# A nanobody against ribosomal RNA small subunit methyltransferase D

The binder covers a patch of helices and neighbouring loops that mixes aromatic, polar and charged side chains. This surface belongs to ribosomal RNA small subunit methyltransferase D from Gammaproteobacteria, and the sequence used may be just one domain.

Target sequence: MRQKRQTSASGDYRIIGGQWRGRRLPVADSPGLRPTTDRVRETLFNWLQWDITDARVLDLFAGSGSLGFEAASRGAAQVTLIEAVKSVSKQLQNNVTLLSSENIDVITHNALDWLQTQSAEAYDIVFIDPPFREGLADKTLKLLDEGKWLAADNQVYLETEKEWPLKLPANWRVTKEKTHGQVCFRLLTKDIA

Starting nanobody: QVQLVESGGGLVQAGDSLRLSCAASGLTFSINAMGWFRQAPGREREFVASINEDGDTMYGTDSVKGRFAISRDNAKNTMYLQMNSLKPEDTAVYYCAALGFDSSGKFRRYWGQGTQVTVSS

Backbone model:
């Protein structure tokens, strides 16, 4: 049937800090796609304030790009955005062009398949904001743990439903945690010997 | 270009106070945030406190909160850490750090050389 539910409220988000502070970026019109709220992004990037500059960043479930673009704005050396949905990925690429960025790569790919099929390279910061209740958090952590995807000094952001049982691979620990409503936000680190 | 110079460290007794200073100098770009980190021998560098250009502060641990107070003088590009009720576990090299834009407009992190604080029991 008809789906004319387009409203101006779903059309963009604002970069909060860094070189693109105040810029607004379009969001693809895709079912269930919503930018991370300003409050959540402010909290996360306050936690990461001293870690982002010169970091290699991986955004595995990029969506609107609100996490990855914010990291790039705040001085990340390299940002890789993984997005499985082609129309969403195209909007991300258009946003890279809008910002004239040279250090953001957009890859249209399933995140789990990408982690299994690519030659690993170490990242300092990884964002994991997957669809809830599909077991993707567990599978992603396993692949990151088994591969060589994390630098020695690493930070992993994980967003999950509140009911997700906190079950981490060996040598992982929670460094920051906050619950808001039905969502839990965590920073994790893997201790690499 | 950008230089951070710490001062105010030294040897003190448990319970004493010290005030650390960090003066930033260099090119014309503004400093967005300044912070203190510390590193004890054989341990990882840890975050102590930071203050942004709006005056918002953060503190790293509960043991630091309430004993240490960070402030800055934006006109002098100088940051201060007032350390009260010092404990032997506060013994470390204290490093100043800053976030700001370099001459190309890139957002960068800068480190000072560090100043030693030693708290005897």
């Amino acid at each position: 049937m008809r789906q004319k539910r387009q409203t101006s409220a779903s059309g963009d988000y604002r970069i909060i800090g860094g070189q693109w502070r105040g810029r607004r970026l379009p969001v693809a019109d895709s079912p269930g796609l919503r930018p991370t709220t300003d409050r959540v992004r402010e909290t996360l990037f306050n936690w990461l304030q001293w870690d982002i500059t010169d970091a290699r960043v991986l955004d595995l479930f990029a969506g609107s790009g609100s996490l990855g673009f914010e990291a790039a704005s705040r001085g990340a050396a390299q940002v890789t955005l993984i997005e499985a949905v082609k129309s969403v990925s195209k909007q991300l690429q258009n946003n890279v062009t809008l910002l004239s960025s040279e250090n953001i790569d957009v890859i249209t790919h399933n995140a789990l398949d990408w982690l299994q099929t690519q030659s690993a390279e170490a990242y300092d910061i990884v964002f994991i904001d997957p669809p809830f209740r599909e077991g993707l958090a567990d599978k992603t952590l396993k692949l990151l743990d088994e591969g060589k995807w994390l630098a020695a000094d690493n930070q992993v952001y994980l967003e999950t439903e509140k009911e997700w049982p906190l079950k981490l691979p060996a040598n992982w620990r929670v460094t920051k945690e906050k619950t808001h409503g039905q969502v839990c936000f965590r920073l994790l680190t893997k201790d690499i010997a | 270009q950008v230089q951070l110079v710490e001062s105010g460290g030294g040897l003190v007794q448990a319970g004493d106070s010290l005030r650390l200073s960090c003066a930033a100098s260099g090119l014309t770009f503004s400093i967005n945030a300044m912070g203190w980190f510390r590193q004890a021998p054989g341990r990882e560098r840890e975050f102590v406190a930071s203050i942004n250009e709006d005056g918002d502060t953060m503190y790293g641990t509960d043991s630091v909160k309430g004993r240490f107070a960070i402030s800055r003088d934006n006109a002098k590009n100088t940051m201060y850490l007032q350390m009260n009720s010092l404990k032997p576990e506060d013994t470390a090299v204290y490093y100043c750090a800053a976030l700001g834009f370099d001459s190309s407009g890139k957002f960068r992190r800068y480190w000072g050389q560090g100043t030693q604080v030693t708290v005897s029991s």

All structures and binding outcomes here come from computation, not measurement. Residues are numbered sequentially along each chain, without an antibody numbering scheme. Each step modifies the best design so far, called the current lead.

## 1. Leucine 99 to asparagine

The binder's Leu99, in CDR3, rests against the target's Gln49 and Trp50. If you change it to asparagine, predicted binding goes down sharply. No reliable complex emerges, probably because a small polar amide is a poor substitute for leucine against a tryptophan ring.

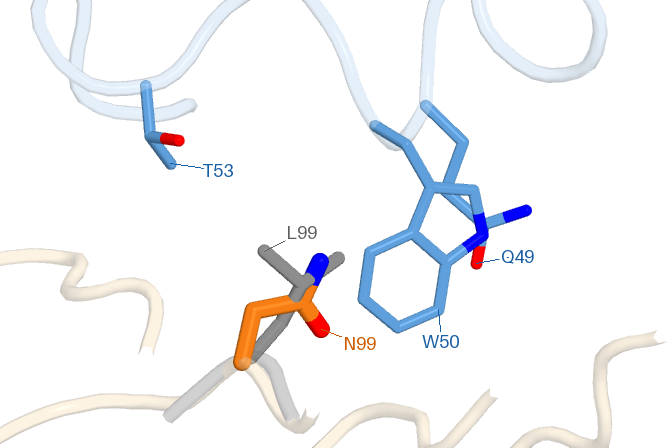
Leucine 99 to asparagine on the earlier pose, with the old side chain gray, the new one orange, and target Gln49, Trp50 and Thr53 blue. Here and below, any dashes link polar atoms that lie close in one sampled model; the text counts only contacts that most of the models share.

## 2. Serine 50 to isoleucine

The binder's Ser50, in CDR2, lies against the target's Trp50. The isoleucine variant is one to drop, as it is predicted to bind far worse. Its placement is uncertain, but a branched, nonpolar side chain may fit this spot badly.

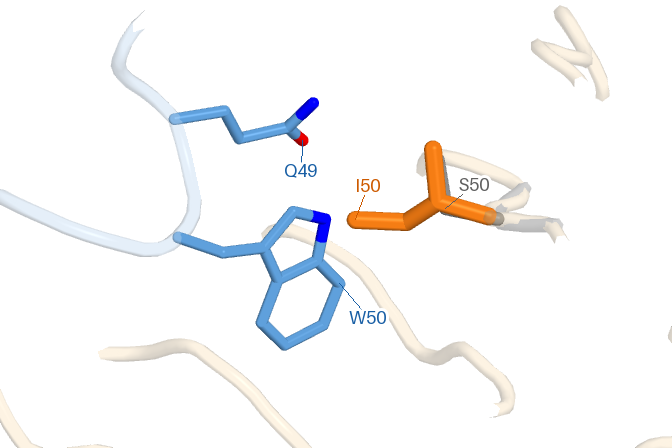
Serine 50 to isoleucine on the earlier pose, beside target Gln49 and Trp50.

## 3. Methionine 58 to histidine

Met58, in the binder's CDR2, leans on the target's Asn46. The histidine variant's predicted grip is about as tight as before, so methionine stays. Histidine only grazes Asn46, suggesting that close contact here contributes little.

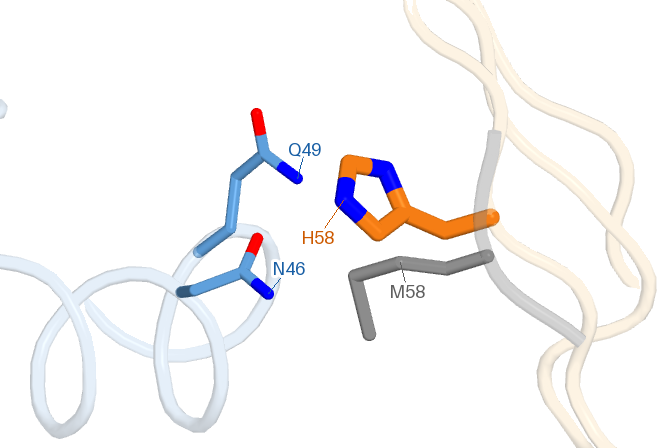
Methionine 58 to histidine, near target Asn46 and Gln49.

## 4. Methionine 34 to leucine

Met34, in the binder's CDR1, only brushes the target's Trp50. Leucine versus the current lead is a predicted tie, and the replacement is not kept. The marginal contact persists, as might be expected of similar hydrophobic residues. Elsewhere, the salt bridge from binder Arg108 to target Asp54 disappears at no evident cost.

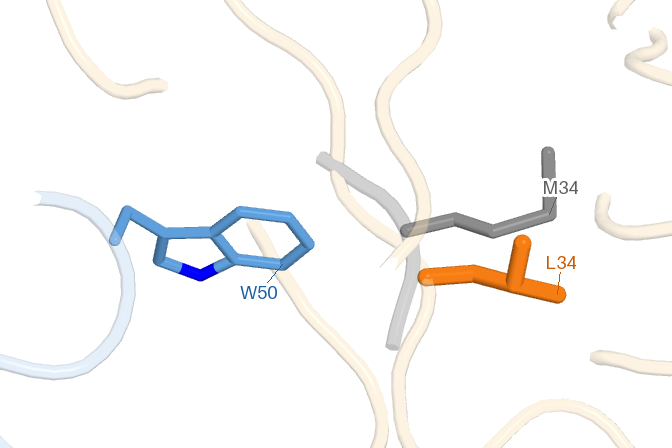
Methionine 34 to leucine, near target Trp50.

## 5. Phenylalanine 107 to arginine and arginine 108 to lysine

In the binder's CDR3, Phe107 sits against the target's Thr53 and Arg74, while Arg108 pairs with its Asp54. Next to the current lead, this variant is predicted to bind far worse. It finds no dependable binding position. Swapping an aromatic ring for a positive charge beside Arg74 could be responsible, but neither replacement is tested alone.

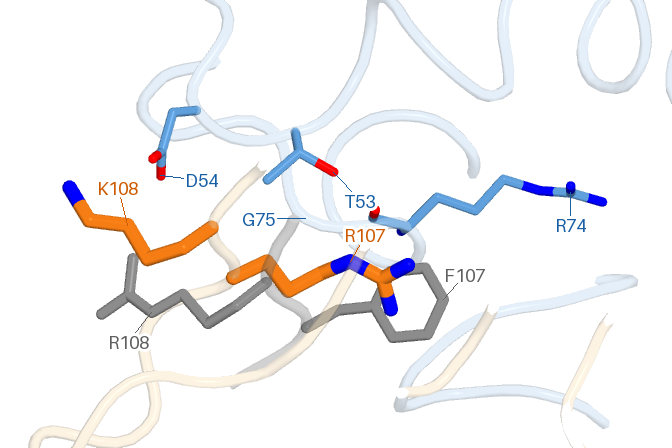
Phenylalanine 107 to arginine and arginine 108 to lysine, with target Thr53, Asp54, Arg74 and Gly75.

## 6. Serine 50 to leucine

The binder's Ser50, which touches the target's Trp50, now becomes leucine. With this replacement engineered in, the target is expected to find the binder a much looser partner. As with isoleucine, the complex cannot be modelled reliably, hinting that branched hydrocarbons suit this position poorly despite the nearby ring.

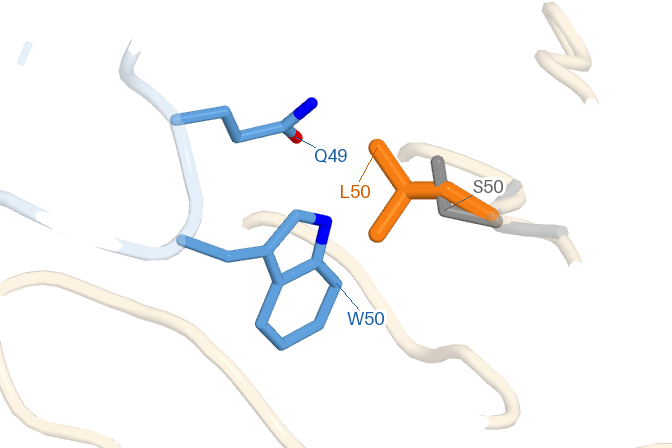
Serine 50 to leucine on the earlier pose, beside target Gln49 and Trp50.

## 7. Arginine 108 to tyrosine

The binder's Arg108 forms a salt bridge with the target's Asp54. If you put tyrosine there, computed binding falls steeply, and the current lead remains the starting design. No trustworthy pose results. The bridge alone is an unlikely explanation, since it vanishes harmlessly in step 4; the ring might instead disturb CDR3.

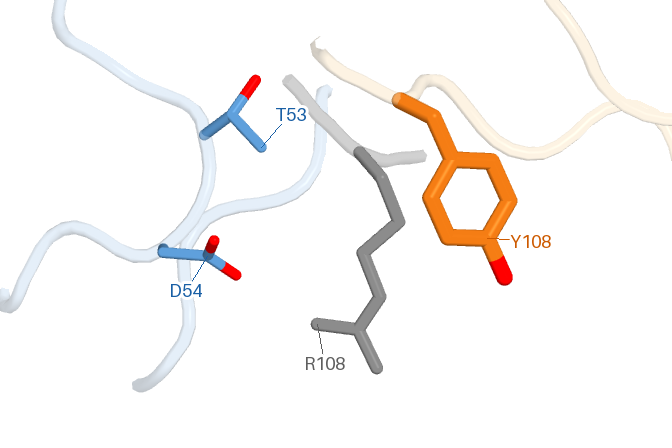
Arginine 108 to tyrosine, near target Thr53 and Asp54.

## 8. Serine 50 to glutamine

Here glutamine takes the place of the binder's Ser50, against the target's Trp50. This variant is a keeper: it is predicted to bind better and becomes the current lead.

Gln50 preserves the ring contact and adds hydrogen bonds to the target's Gln49 and Trp50. Nearby, binder Asn52 gains hydrogen bonds to target Asn46 and Gln49, and binder Met58 settles against target Trp47. The position evidently has room for a longer side chain, and glutamine's flexible stem and polar tip probably supply what isoleucine and leucine cannot.

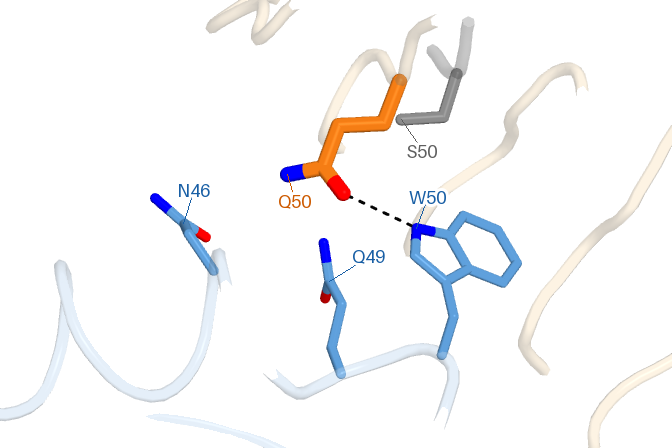
Serine 50 to glutamine, with target Asn46, Gln49 and Trp50.

## 9. Alanine 98 to leucine and glycine 105 to asparagine

Both binder residues lie in CDR3, with Ala98 skimming the target's Trp50 and Gly105 its Gln19. The variant's predicted grip is looser than before, so neither replacement is kept. Both contacts stay marginal, while binder Phe107 loses a contact that it makes with target Gly18 in the current lead. Added bulk or the loss of glycine's flexibility may shift the loop.

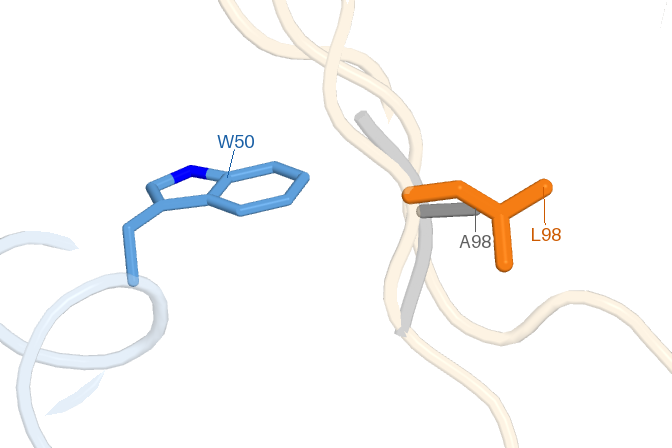
Alanine 98 to leucine, near target Trp50.

## 10. Asparagine 52 to threonine and arginine 109 to tyrosine

The binder's Asn52, in CDR2, hydrogen-bonds to the target's Asn46 and Gln49. Its Arg109, in CDR3, hydrogen-bonds to the backbone of target Trp50 and lies along that residue and Thr53. In predicted binding, the advantage goes to the current lead by a wide margin. The variant has no convincing pose. Either replacement could break hydrogen bonds, so the blame cannot be divided.

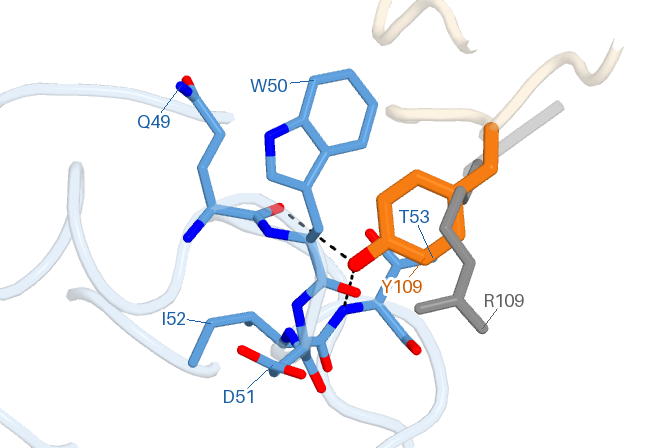
Arginine 109 to tyrosine, with target Gln49, Trp50, Asp51, Ile52 and Thr53.

## 11. Phenylalanine 101 to glutamate

Phe101, in the binder's CDR3, covers the target's Gly18 and Gln19. Next to the current lead, the glutamate variant is predicted to bind much worse and is set aside.

Glu101 gains a salt bridge with target Arg21, and binder Glu44 is no longer close to the like-charged target Asp153. However, binder Arg109 stops resting on target Trp50. The new charge may pull the binder into an arrangement that covers the tryptophan less well.

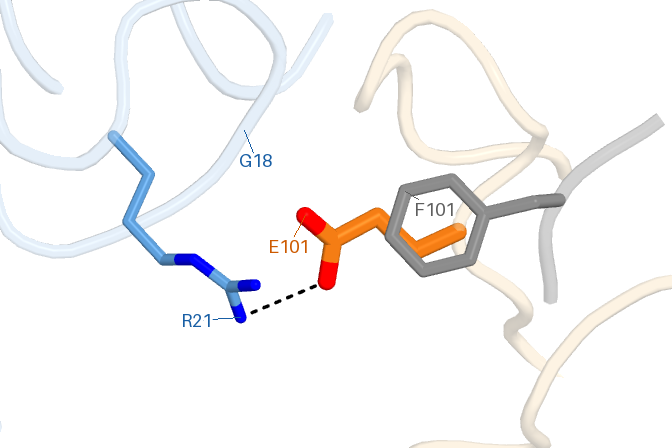
Phenylalanine 101 to glutamate, with the old binder laid onto the new pose, near target Gly18 and Arg21.

## 12. Glutamate 53 to arginine

The binder's Glu53, in CDR2, makes a salt bridge with the target's Arg21. With arginine engineered in, the target is predicted to find the binder a tighter partner, and this variant becomes the current lead. Arg53 sits close to Arg21, which would ordinarily suggest repulsion. Arginines can stack, but the contacts do not explain the gain.

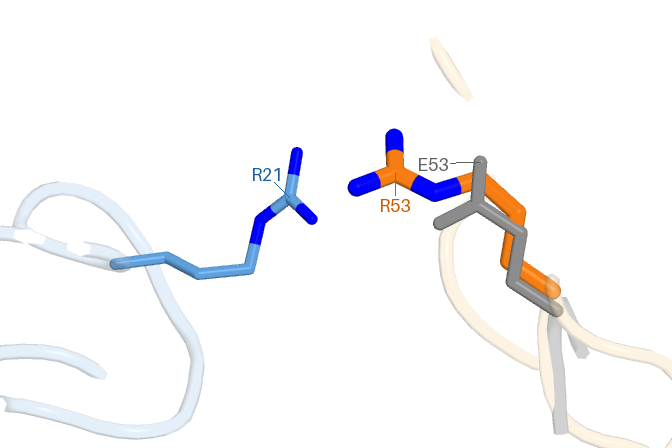
Glutamate 53 to arginine, beside target Arg21.

## 13. Asparagine 32 to aspartate and phenylalanine 101 to asparagine

The binder's Asn32, in CDR1, has no consistent target contact, while its Phe101 lies over the target's Gly18 and Gln19. If you make both replacements, predicted binding goes up, and both pass into the current lead.

Asp32 hydrogen-bonds to the backbone of target Gly18, Asn101 only skims Gly18 and Gln19, and binder Met58 gains contact with target Asn46. The new hydrogen bond may help, though neither replacement can be credited alone. The ring at 101 appears dispensable here, so its loss alone probably does not explain step 11.

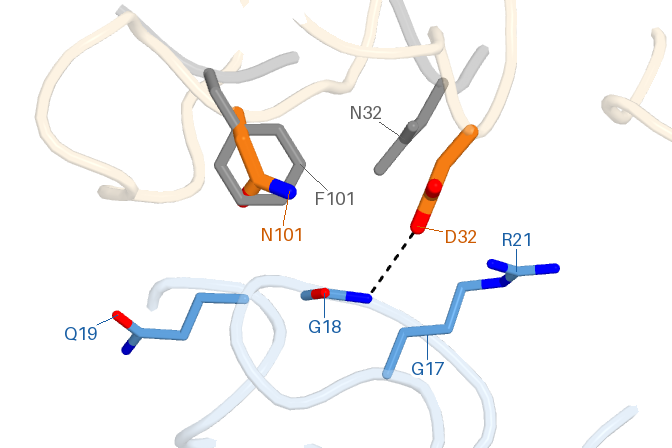
Asparagine 32 to aspartate and phenylalanine 101 to asparagine, with target Gly17, Gly18, Gln19 and Arg21.

## 14. Alanine 97 to tyrosine and arginine 109 to phenylalanine

The binder's Ala97, in CDR3, meets the target's Trp50, while its Arg109 bonds to that residue's backbone and touches both it and Thr53. This variant is one to drop, with far weaker predicted binding. No credible complex forms in the model. Tyrosine may crowd the tryptophan, and phenylalanine's side chain cannot donate the hydrogen bond; either could be enough.

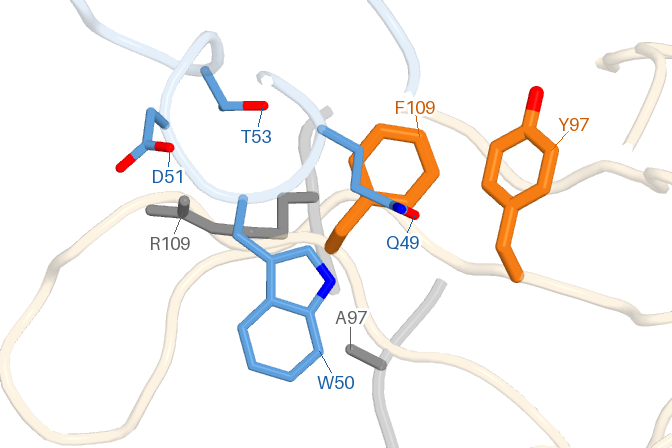
Alanine 97 to tyrosine and arginine 109 to phenylalanine, with target Gln49, Trp50, Asp51 and Thr53.

## 15. Phenylalanine 107 to tyrosine and arginine 109 to lysine

The binder's Phe107 now touches the target's Gly18 and Arg74, and its Arg109 holds the target's Trp50 and Thr53. The variant's modelled grip is no tighter or looser than before, so the current lead stands. Tyr107 keeps the ring's contacts and also reaches target Gly75, while Lys109 reproduces arginine's contacts, including the backbone hydrogen bond. Conserving the chemistry at both positions probably explains the tie.

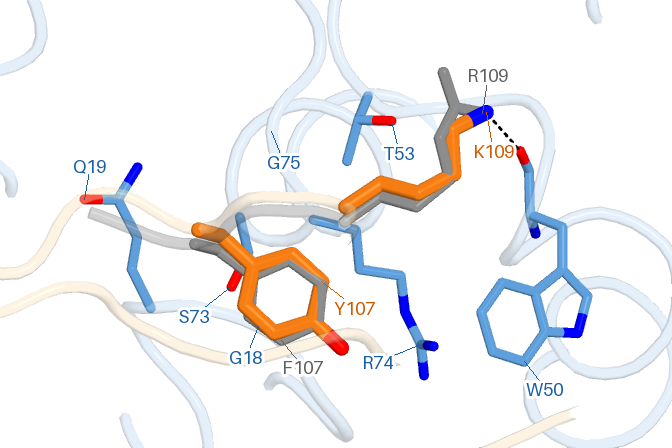
Phenylalanine 107 to tyrosine and arginine 109 to lysine, with target Gly18, Trp50, Thr53, Arg74 and Gly75.

## The resulting design

The best design comes from step 13 and carries serine 50 to glutamine, glutamate 53 to arginine, asparagine 32 to aspartate and phenylalanine 101 to asparagine. It is predicted to bind far better than the starting nanobody, with a confidently modelled interface.

Final sequence: QVQLVESGGGLVQAGDSLRLSCAASGLTFSIDAMGWFRQAPGREREFVAQINRDGDTMYGTDSVKGRFAISRDNAKNTMYLQMNSLKPEDTAVYYCAALGNDSSGKFRRYWGQGTQVTVSS

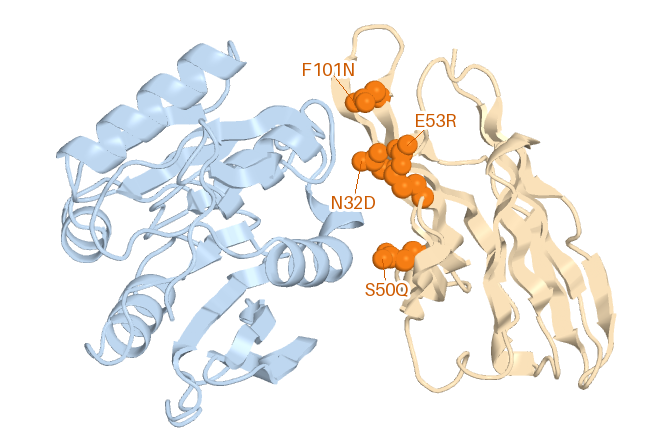
The final complex, with the target pale blue, the binder pale orange and side chains that differ from the start shown as orange spheres.

## What this target wants from a binder

The predictions favor enclosing the target's Trp50 in a largely nonpolar pocket, built here from binder Ala33, Ala97, Leu99 and the framework's Phe37 and Phe47. Beside it they favor amides, with binder Gln50 and Asn52 hydrogen-bonding to target Asn46 and Gln49, and Gln50 also to Trp50.

Binder position 109 appears to need a long, positive hydrogen-bond donor for the target's Trp50 backbone, and 107 suits an aromatic ring against target Arg74. At the target's Gly18 to Arg21 loop, the models favor binder Arg53 and the combination of Asp32 with Asn101.

On the binder, they argue against isoleucine or leucine at 50, asparagine at 99, glutamate at 101 and tyrosine at 108. Rings at 97 or 109, arginine at 107 and added bulk at 98 and 105 are also suspect, though seen only in paired replacements. Salt bridges are a poor guide here, since predicted binding falls when one to target Arg21 is added and rises when another is removed.